# Shaping a nanobody's interface with a DUF6915 protein

The starting design was a 123-residue nanobody that sat with all three CDR loops against its target, a DUF6915 domain-containing protein from Sphingomonadales. All structures and binding outcomes here were predicted by computer, not measured.

Target sequence: MSHCYYHALSSVKRWGGEAEDYLPLHQWFDESKKIVADPRHRSLRHHAEGIFMLETVFGVTIRNADGRDIPVRLIGEQHVQEDLGRIPSFADWARLIQPMPWILRGNPAGSPGLDPDVENMCRVAPATQL

Starting nanobody: AVQLQASGGGFVQPGGSLRLSCAASGFLPYATYRGWFRQAPGKEREFVSAIGLYSGSTYYADSVKGRFTISRDNSKNTVYLQMNSLRAEDTATYYCAAGTQLSDLYTGRNVYWGQGTQVTVSS

Computed backbone of the complex, before any changes:
């Protein structure tokens, strides 16, 4: 309870309600500790894209015990900012990963790039997919 | 698998008391609120009471304020409903519930339900 509860109390100070209103969202960020038991677990969820994922889990807003609708994005930004002192992108995290041979499998350095037409066929449609 | 087990129902005379228990087991993701609902035969399920597991804040339907007290025992992962000054109109099946938002417990939507326990108040 210690770290996530601190975040939840900080949320109450910012937006009112009860710790129960925010604790699930803060717990969600730290669930990757089940996979990596040190602060590197944050690479999985503590970033801008993780904040958007939080919205897919909890919705765009939550309604606190005071009856106020709180944007989930603000709660996510609070959590990441409090833990890291900044809000990195996932790309910021990924730059720290060494390009090991198994990561590069099927796409060796110096080979011709993927055909642009094929790559475009795999792209997610803009704007309406978010 | 049943994750909420309500118990403690029974037969009691008007003016009497009963204490219901709701023990939680298994995985209940993000469910930081507990609550009680009841349903009399032929009627819709209605909110009775709720409690925040961490703050201890309590909430009651107007019809039970002053007579019912919700409480929790974190060591047993159990919530209780102390029902005093019981009336015939309190006769119902009582259900415990778990949810992530207080508003969900007021409406009975997006909650995890337990099995019910019967309370009968009759002279």
């Amino acid at each position: 309870m210690s770290h996530c509860y601190y975040h939840a109390l900080s949320s109450v100070k910012r937006w009112g309600g009860e710790a129960e209103d925010y604790l699930p969202l803060h717990q969600w960020f730290d669930e990757s500790k089940k996979i990596v038991a040190d602060p590197r677990h944050r690479s999985l969820r503590h970033h801008a894209e993780g904040i958007f994922m939080l919205e897919t889990v909890f919705g765009v807003t939550i309604r606190n015990a005071d009856g106020r609708d709180i944007p989930v994005r603000l709660i996510g930004e609070q959590h990441v900012q409090e833990d890291l002192g900044r809000i990195p992108s996932f790309a910021d995290w990924a730059r720290l990963i060494q390009p090991m041979p198994w990561i590069l499998r099927g796409n060796p350095a110096g080979s011709p790039g993927l055909d642009p037409d094929v790559e475009n066929m795999c792209r997610v449609a803009p704007a309406t997919q978010l | 698998a049943v994750q909420l087990q309500a118990s403690g129902g029974g037969f009691v005379q008007p003016g009497g008391s009963l204490r219901l228990s709701c023990a939680a087991s298994g995985f209940l993701p993000y469910a930081t609120y507990r609550g009680w609902f009841r349903q009399a035969p032929g009627k819709e399920r209605e909110f009775v009471s709720a409690i925040g597991l961490y703050s201890g804040s309590t909430y009651y339907a107007d019809s039970v304020k002053g007579r019912f007290t919700i409480s929790r025992d974190n060591s047993k992962n159990t919530v209780y409903l102390q029902m005093n000054s019981l009336r015939a109109e309190d006769t119902a099946t009582y259900y415990c519930a778990a949810g992530t938002q207080l508003s969900d417990l007021y409406t009975g939507r997006n909650v995890y339900w337990g099995q019910g326990t019967q309370v009968t108040v009759s002279s």

Numbering runs sequentially along each chain, not by an antibody scheme. CDR1 lay on a helical surface that included target Asp21, Pro24 and Phe58. CDR2 gathered around target Glu18 and Glu20, while CDR3 reached target Arg63 in a strand and Ala65 in a loop. Each round made replacements in the best nanobody so far, called the baseline, and was compared with it.

## The helical face and the neighbouring strand

Round 1 tried Tyr30→Glu + Tyr54→Phe + Ser57→Tyr. Tyr30 had rested on target Pro24, Trp28, Glu31 and Phe58, hydrogen-bonding to Glu31. Tyr54 had touched target Met1, Glu20 and Leu23, and Ser57 had hydrogen-bonded to target Glu18. The variant ranked far worse, with no reliable pose. A carboxylate probably suited the partly nonpolar patch beside target Glu31 poorly, though the other replacements may have contributed.

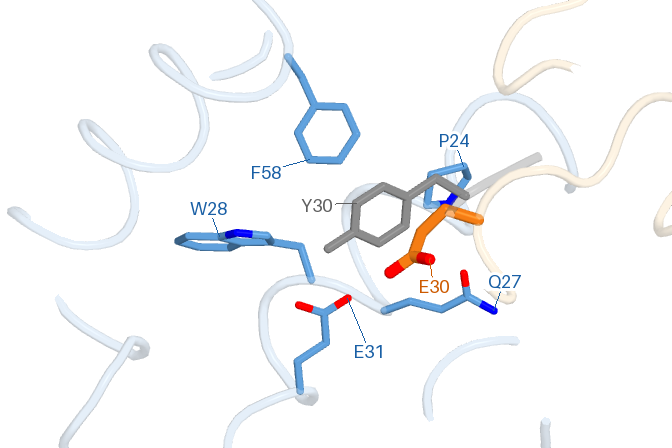
Tyr30→Glu is overlaid on the earlier pose, old side chain gray and new orange, with target Pro24, Trp28, Glu31 and Phe58 in blue. The close-ups each come from a single predicted structure, whose polar contacts are dashed; the text counts only contacts that most of the models share.

Round 2 made Thr100→Trp + Gln101→Leu in CDR3. Thr100 had only grazed target Glu20, whereas Gln101 had hydrogen-bonded to the backbone of target Arg63. The pair was predicted to weaken binding greatly. No dependable structure emerged to show which replacement was responsible.

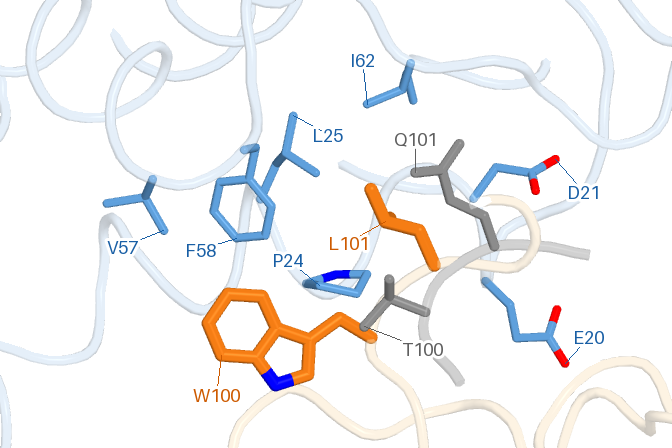
Thr100→Trp + Gln101→Leu appear with target Asp21, Pro24, Leu25, Phe58 and Ile62.

Round 3 tested Gln101→Leu alone, at that same contact with target Arg63. The modelled interaction got much weaker, and the nanobody's placement became uncertain. Leucine's side chain cannot hydrogen-bond, so the starting design probably relied on this link to the strand.

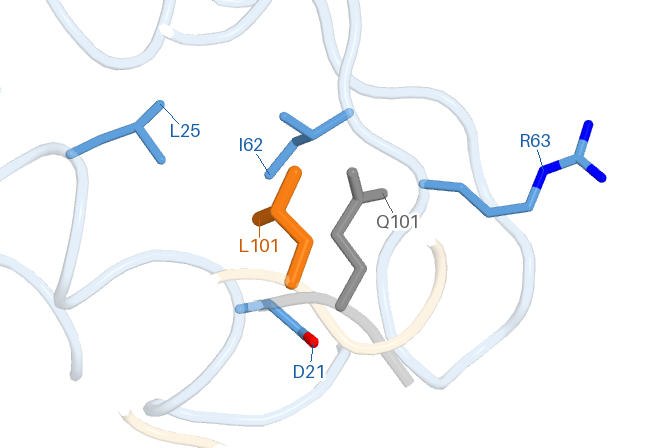
Gln101→Leu is shown near target Asp21, Leu25, Ile62 and Arg63.

Round 4 combined Tyr30→Ile + Thr32→His + Ser103→His. Tyr30 had covered the patch around target Trp28, Thr32 had nestled against target Glu20 and Pro24 while bonding to the Glu20 backbone, and Ser103 had brushed target Arg63. This was computed to be highly unfavorable, leaving no trustworthy pose. Histidine may have been too bulky for the threonine's site, and isoleucine lacked tyrosine's reach and hydroxyl.

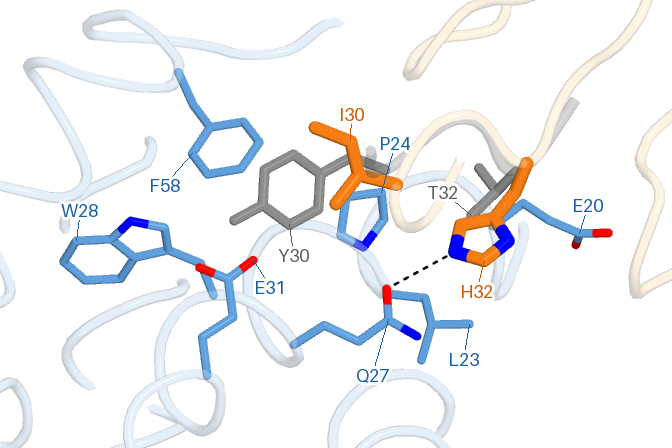
Tyr30→Ile + Thr32→His are drawn with target Glu20, Pro24, Trp28 and Glu31.

In round 5 came Tyr54→His + Gln101→Glu. Tyr54 had leaned on target Met1, Glu20 and Leu23, and Gln101 had held the backbone of target Arg63. The modelled interface deteriorated sharply, and its contacts could not be assigned. Repulsion between the new glutamate and target Asp21 was one plausible cause, and reduced packing by the smaller ring another.

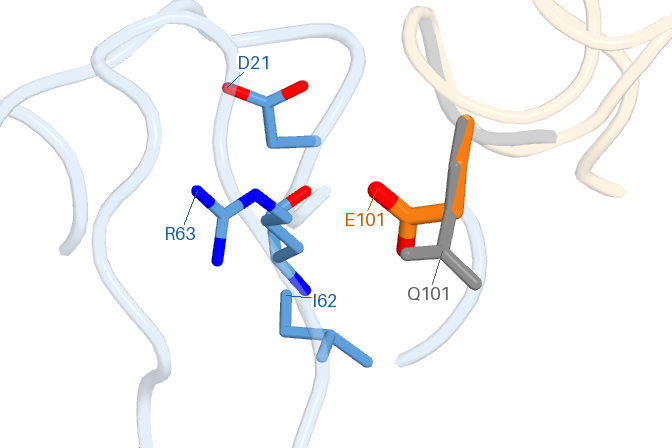
Gln101→Glu is superimposed on the earlier pose near target Asp21, Ile62 and Arg63.

Round 6 paired Tyr30→Asp + Tyr59→Ile. The first tyrosine had spanned target Pro24, Trp28, Glu31 and Phe58, while the second had just skimmed target Glu18 and Ala65. The design ranked far worse and could not be placed with confidence. Aspartate presumably gave up aromatic packing and brought a like charge toward target Glu31, although its effect was not isolated.

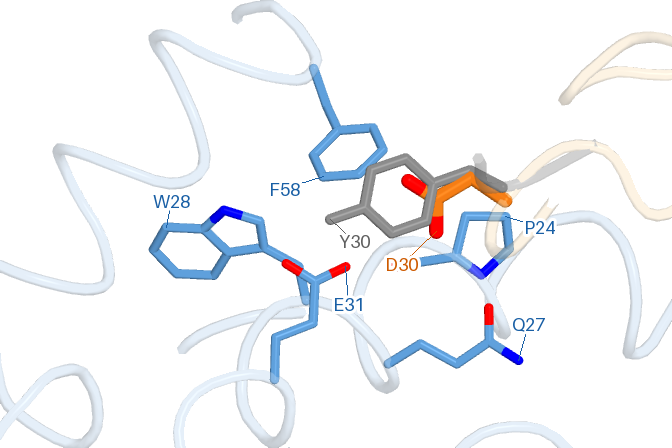
Tyr30→Asp is laid onto the earlier pose beside target Pro24, Trp28, Glu31 and Phe58.

Round 7 introduced Tyr30→Leu + Ser55→Lys + Ser57→Asn. The old side chains had hydrogen-bonded to target Glu31, Glu20 and Glu18, respectively. Predicted binding weakened greatly, without a settled pose. Removing hydroxyls, which are good donors to carboxylates, may have cost more than a greasy leucine or a positive lysine could repay. The starting design remained the baseline.

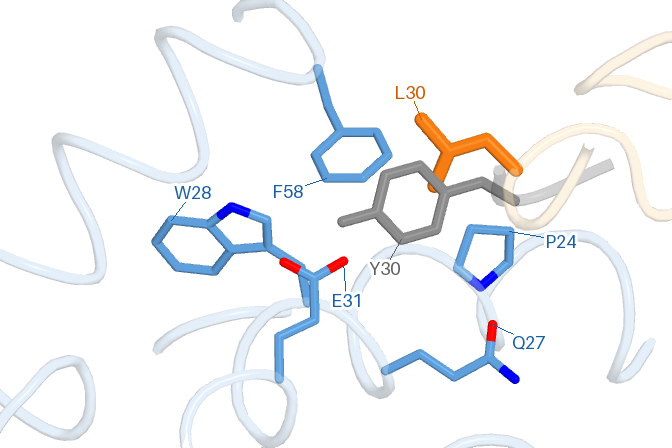
Tyr30→Leu is shown with target Pro24, Trp28, Glu31 and Phe58.

## Around target Glu20 and Pro24

Round 8 made Leu53→Lys + Thr100→Trp + Thr107→Ser. Leu53 had bonded through its backbone to target Glu20, which Thr100 touched only lightly, and Thr107 had no lasting target contact. The variant ranked better and became the baseline.

Trp100 now lay against target Pro24, Leu25, Phe58 and Ile62 and hydrogen-bonded to the backbone of target Glu20 and Asp21. Lys53 kept the backbone bond, and Ser107 remained uninvolved. Elsewhere, Tyr30 lost its packing against target Trp28 and Glu31, as did Tyr54 against target Met1. An indole offers both a broad nonpolar face and an NH donor, a plausible match for this site, but the gain belonged to the three replacements together.

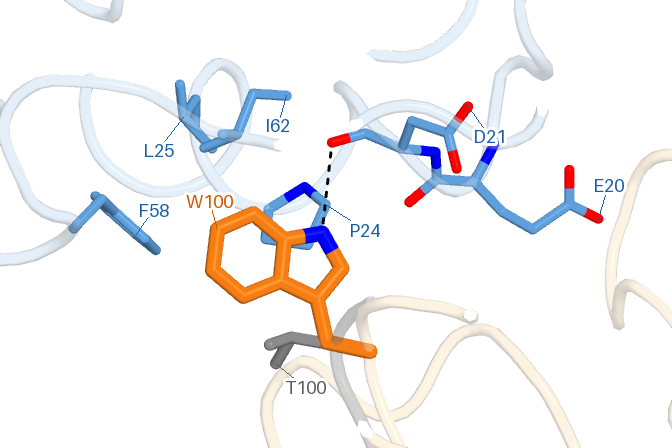
Thr100→Trp is drawn among target Glu20, Asp21, Pro24, Leu25, Phe58 and Ile62.

Round 9 tried Lys53→Arg + Ser55→Lys + Gln101→Asp. Lys53 and Ser55 had both bonded to target Glu20, and Gln101 to the backbone of target Arg63. The set was computed to be strongly unfavorable, and no credible pose resulted. A long lysine may not have reproduced serine's close hydrogen bond, while aspartate put negative charge near target Asp21.

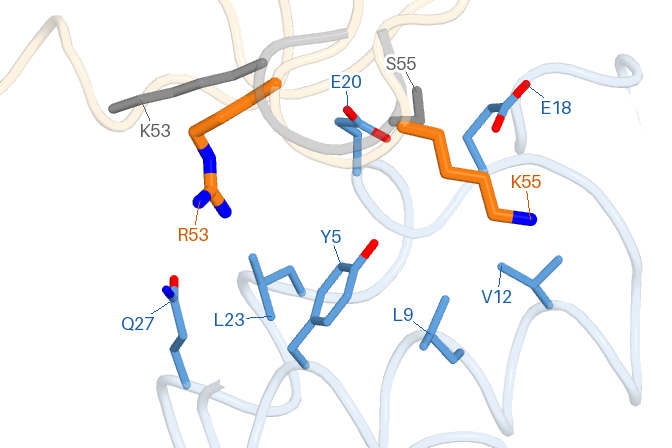
Lys53→Arg + Ser55→Lys are overlaid on the earlier pose near target Tyr5, Glu18, Glu20 and Leu23.

Round 10 brought Gly52→His + Ser55→Pro + Gln101→Tyr. Gly52 had scarcely met target Glu20, Ser55 had held it through both backbone and side chain, and Gln101 had linked to target Arg63. The modelled interaction became far weaker, with its geometry unresolved. Proline has neither a backbone NH nor a hydroxyl, which could explain this, as could crowding by the two new rings.

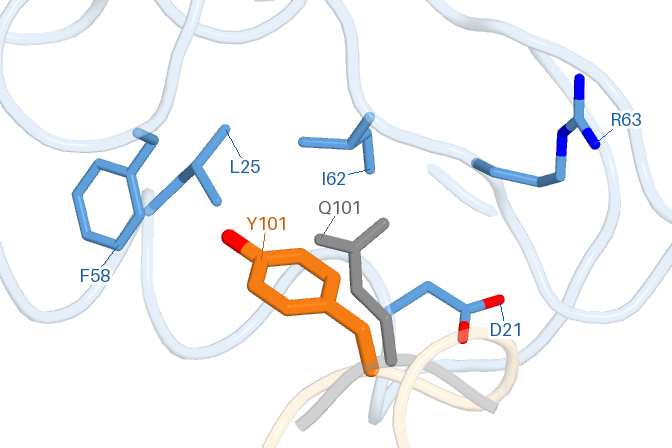
Gln101→Tyr is placed on the earlier pose with target Asp21, Leu25, Ile62 and Arg63.

## The acidic cluster at target Glu18 and Asp21

Round 11 was the single replacement Tyr33→Arg. The tyrosine had rested against target Glu20 and hydrogen-bonded to Asp21. The modelled interface improved greatly, and Arg33 was carried forward. It kept the packing against target Glu20 and formed salt bridges with Glu18 and Asp21. Its positively charged guanidinium, able to donate hydrogen bonds in several directions, apparently suited a site between two carboxylates.

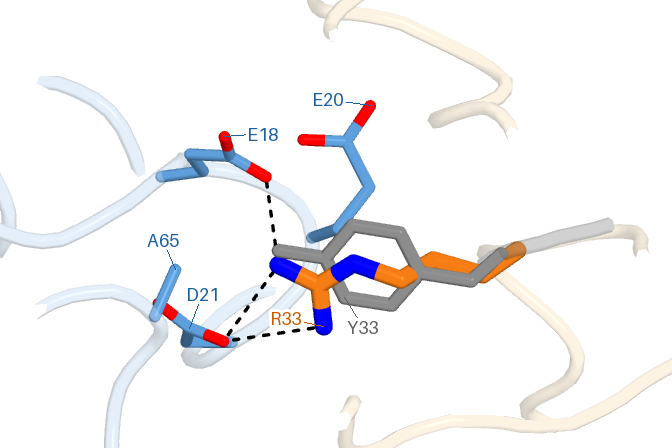
Tyr33→Arg appears beside target Glu18, Glu20, Asp21 and Ala65.

Round 12 made Arg33→Tyr + Ser57→Asn. Arg33 had bridged target Glu18 and Asp21, and Ser57 had bonded to Glu18. This ranked worse. Both new side chains hydrogen-bonded to target Glu18, and Tyr33 still touched target Glu20, but the salt bridges were gone. Neutral hydrogen bonds seemed an incomplete substitute, in agreement with round 11.

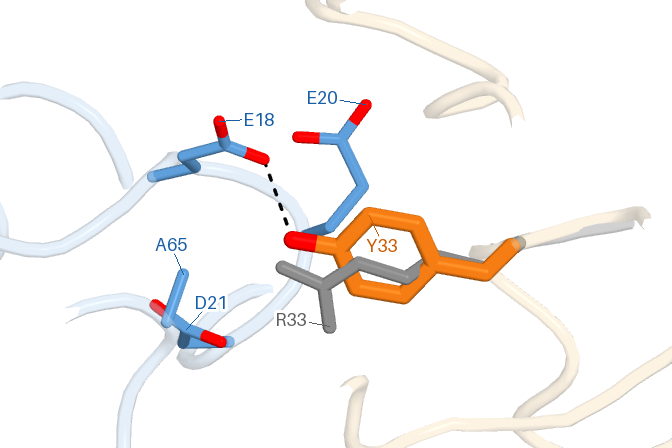
Arg33→Tyr is shown with target Glu18, Glu20 and Asp21.

## The nonpolar surface from target Pro24 to Ile62

Round 13 combined Thr32→Val + Trp100→Arg. Thr32 had touched target Glu20, Leu23 and Pro24, and Trp100 had covered target Pro24, Leu25, Phe58 and Ile62. Both had bonded to the target's backbone. The replacements were predicted to weaken binding substantially.

Val32 retained packing against target Glu20 and Pro24, and Arg100 against Pro24 and Phe58. Their hydrogen bonds vanished, however, along with the one from Gln101 to target Arg63. Valine mimics threonine's shape without its hydroxyl, and arginine probably made a poor cover for a nonpolar patch.

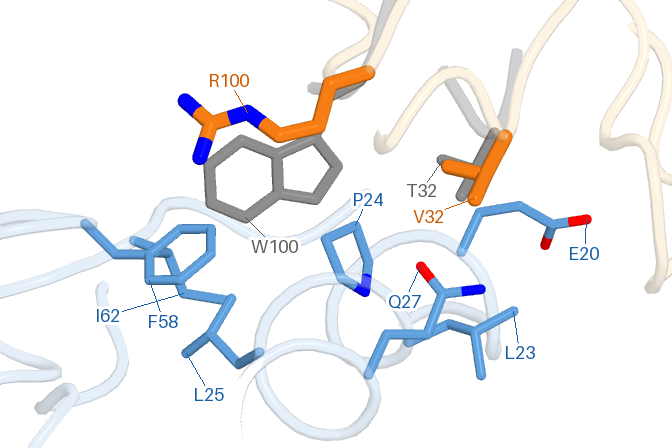
Thr32→Val + Trp100→Arg are drawn with target Glu20, Pro24, Leu25, Phe58 and Ile62.

Round 14 tried Lys53→Leu + Gln101→Leu. The backbone of Lys53 had bonded to target Glu20, and Gln101 to the backbone of target Arg63. The modelled interaction got stronger, so both replacements entered the baseline.

The restored Leu53 kept its backbone bond, while Leu101 traded the strand hydrogen bond for packing against target Asp21 and Ile62. Gln101→Leu had ranked far worse in rounds 2 and 3, even alongside Trp100. Perhaps Arg33 now anchored the nanobody well enough to make that trade worthwhile, though the contribution of Lys53→Leu was not separated.

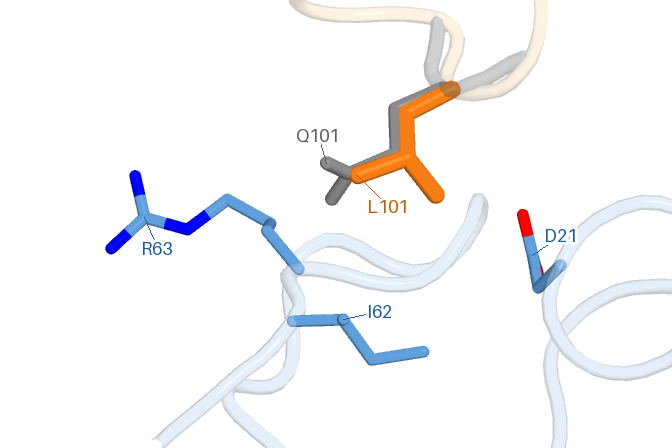
Gln101→Leu appears near target Asp21, Ile62 and Arg63.

## CDR1 and its neighbouring loops

Round 15 made Ala31→Ser, at a position with no persistent target contact. Predicted binding was essentially unchanged, and the baseline kept alanine. Serine found no steady partner either, which probably explained the indifference.

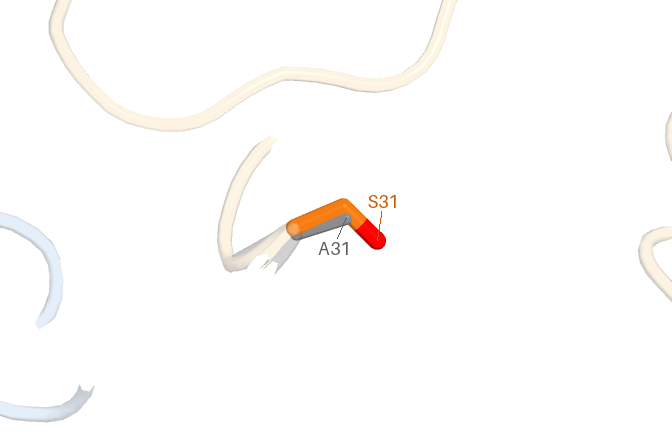
Ala31→Ser is shown with no target residue near enough to draw.

Round 16 paired Thr32→Val + Arg33→Tyr. Thr32 had bonded to the backbone of target Glu20, and Arg33 had paired with target Glu18 and Asp21. The variant ranked far worse, with no reliable placement. Losing a hydroxyl and a charge at adjacent positions likely undid much of CDR1's polar anchoring.

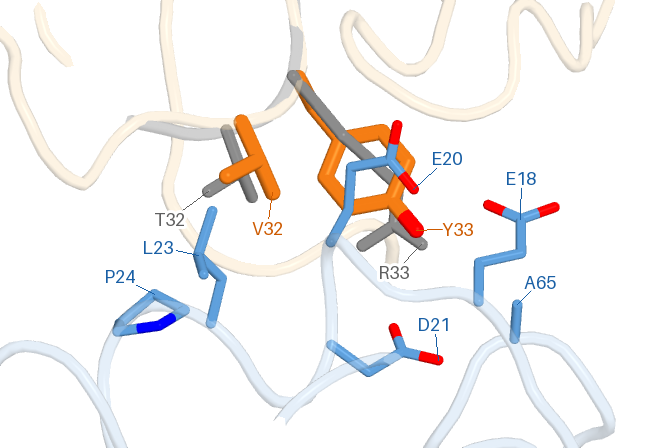
Thr32→Val + Arg33→Tyr are superimposed on the earlier pose with target Glu18, Glu20, Asp21 and Pro24.

Round 17 introduced Arg33→Ile + Tyr54→Phe. Arg33 had engaged the target's acidic cluster, while Tyr54 had lain against target Tyr5, Glu20 and Leu23. The modelled interface deteriorated severely, leaving the pose in doubt. Isoleucine's inability to form salt bridges was a likely cause, and the cost of removing the tyrosine hydroxyl remained unknown.

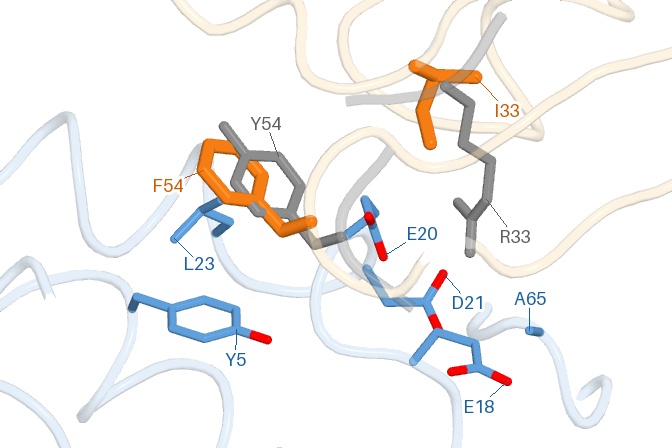
Arg33→Ile + Tyr54→Phe are drawn beside target Tyr5, Glu18, Glu20, Asp21 and Leu23.

Round 18 tested Arg33→Lys + Trp100→Met + Leu101→Tyr. Arg33 had bridged target Glu18 and Asp21, Trp100 had covered the patch around target Leu25, and Leu101 had touched target Asp21 and Ile62. This was computed to be very unfavorable and gave no convincing pose. Keeping charge and broad hydrophobic character was not enough, which suggested that shape and donor geometry mattered at one or more of these positions.

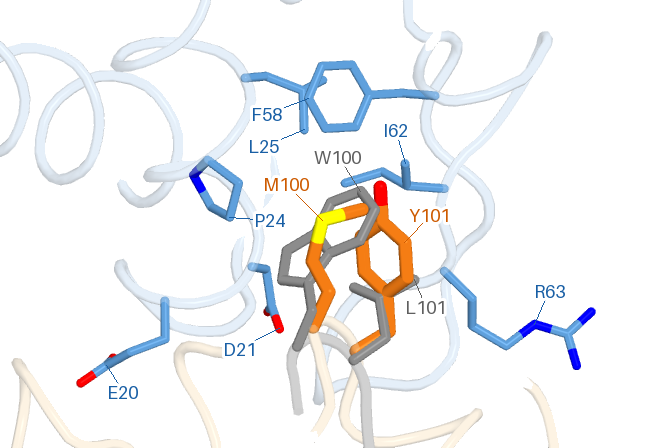
Trp100→Met + Leu101→Tyr are shown with target Asp21, Pro24, Leu25, Phe58 and Ile62.

## The whole interface

The best design overall came from round 14. It differed from the start by Tyr33→Arg + Thr100→Trp + Gln101→Leu + Thr107→Ser, ranked far better, and had a confidently predicted interface.

Final nanobody: AVQLQASGGGFVQPGGSLRLSCAASGFLPYATRRGWFRQAPGKEREFVSAIGLYSGSTYYADSVKGRFTISRDNSKNTVYLQMNSLRAEDTATYYCAAGWLLSDLYSGRNVYWGQGTQVTVSS

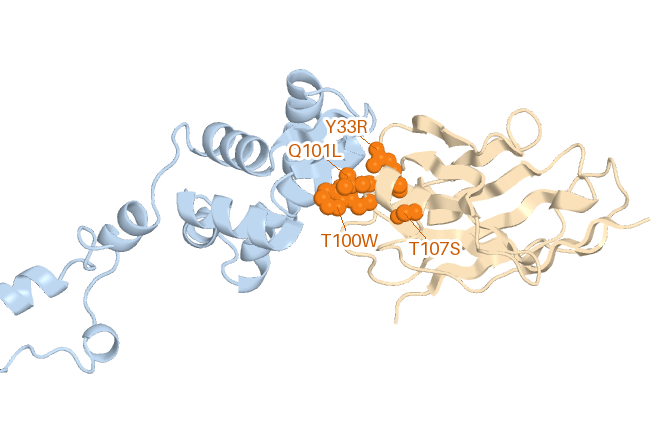
The final complex is shown with the target pale blue, the nanobody pale orange and side chains that differ from the start as orange spheres.

The predictions favored a binder that served both the target's acidic cluster and the nonpolar patch beside it. The clearest evidence supported arginine at binder position 33, between target Glu18 and Asp21. Around it, the hydroxyls of binder Thr32, Ser55, Ser57 and Tyr59, together with the CDR2 backbone, supplied hydrogen bonds to target Glu18 or Glu20. For packing, the favored arrangement had tyrosines at binder positions 30 and 54 and tryptophan at 100. Leucine at 101 was favored only in the remodelled interface, whereas the starting design preferred glutamine.

The predictions argued against giving up binder Arg33. They also disfavored combinations that put acids at binder positions 30 or 101, put lysine or proline at 55, or removed Tyr30, Thr32, Tyr54 or Trp100, though none of those replacements was tested alone.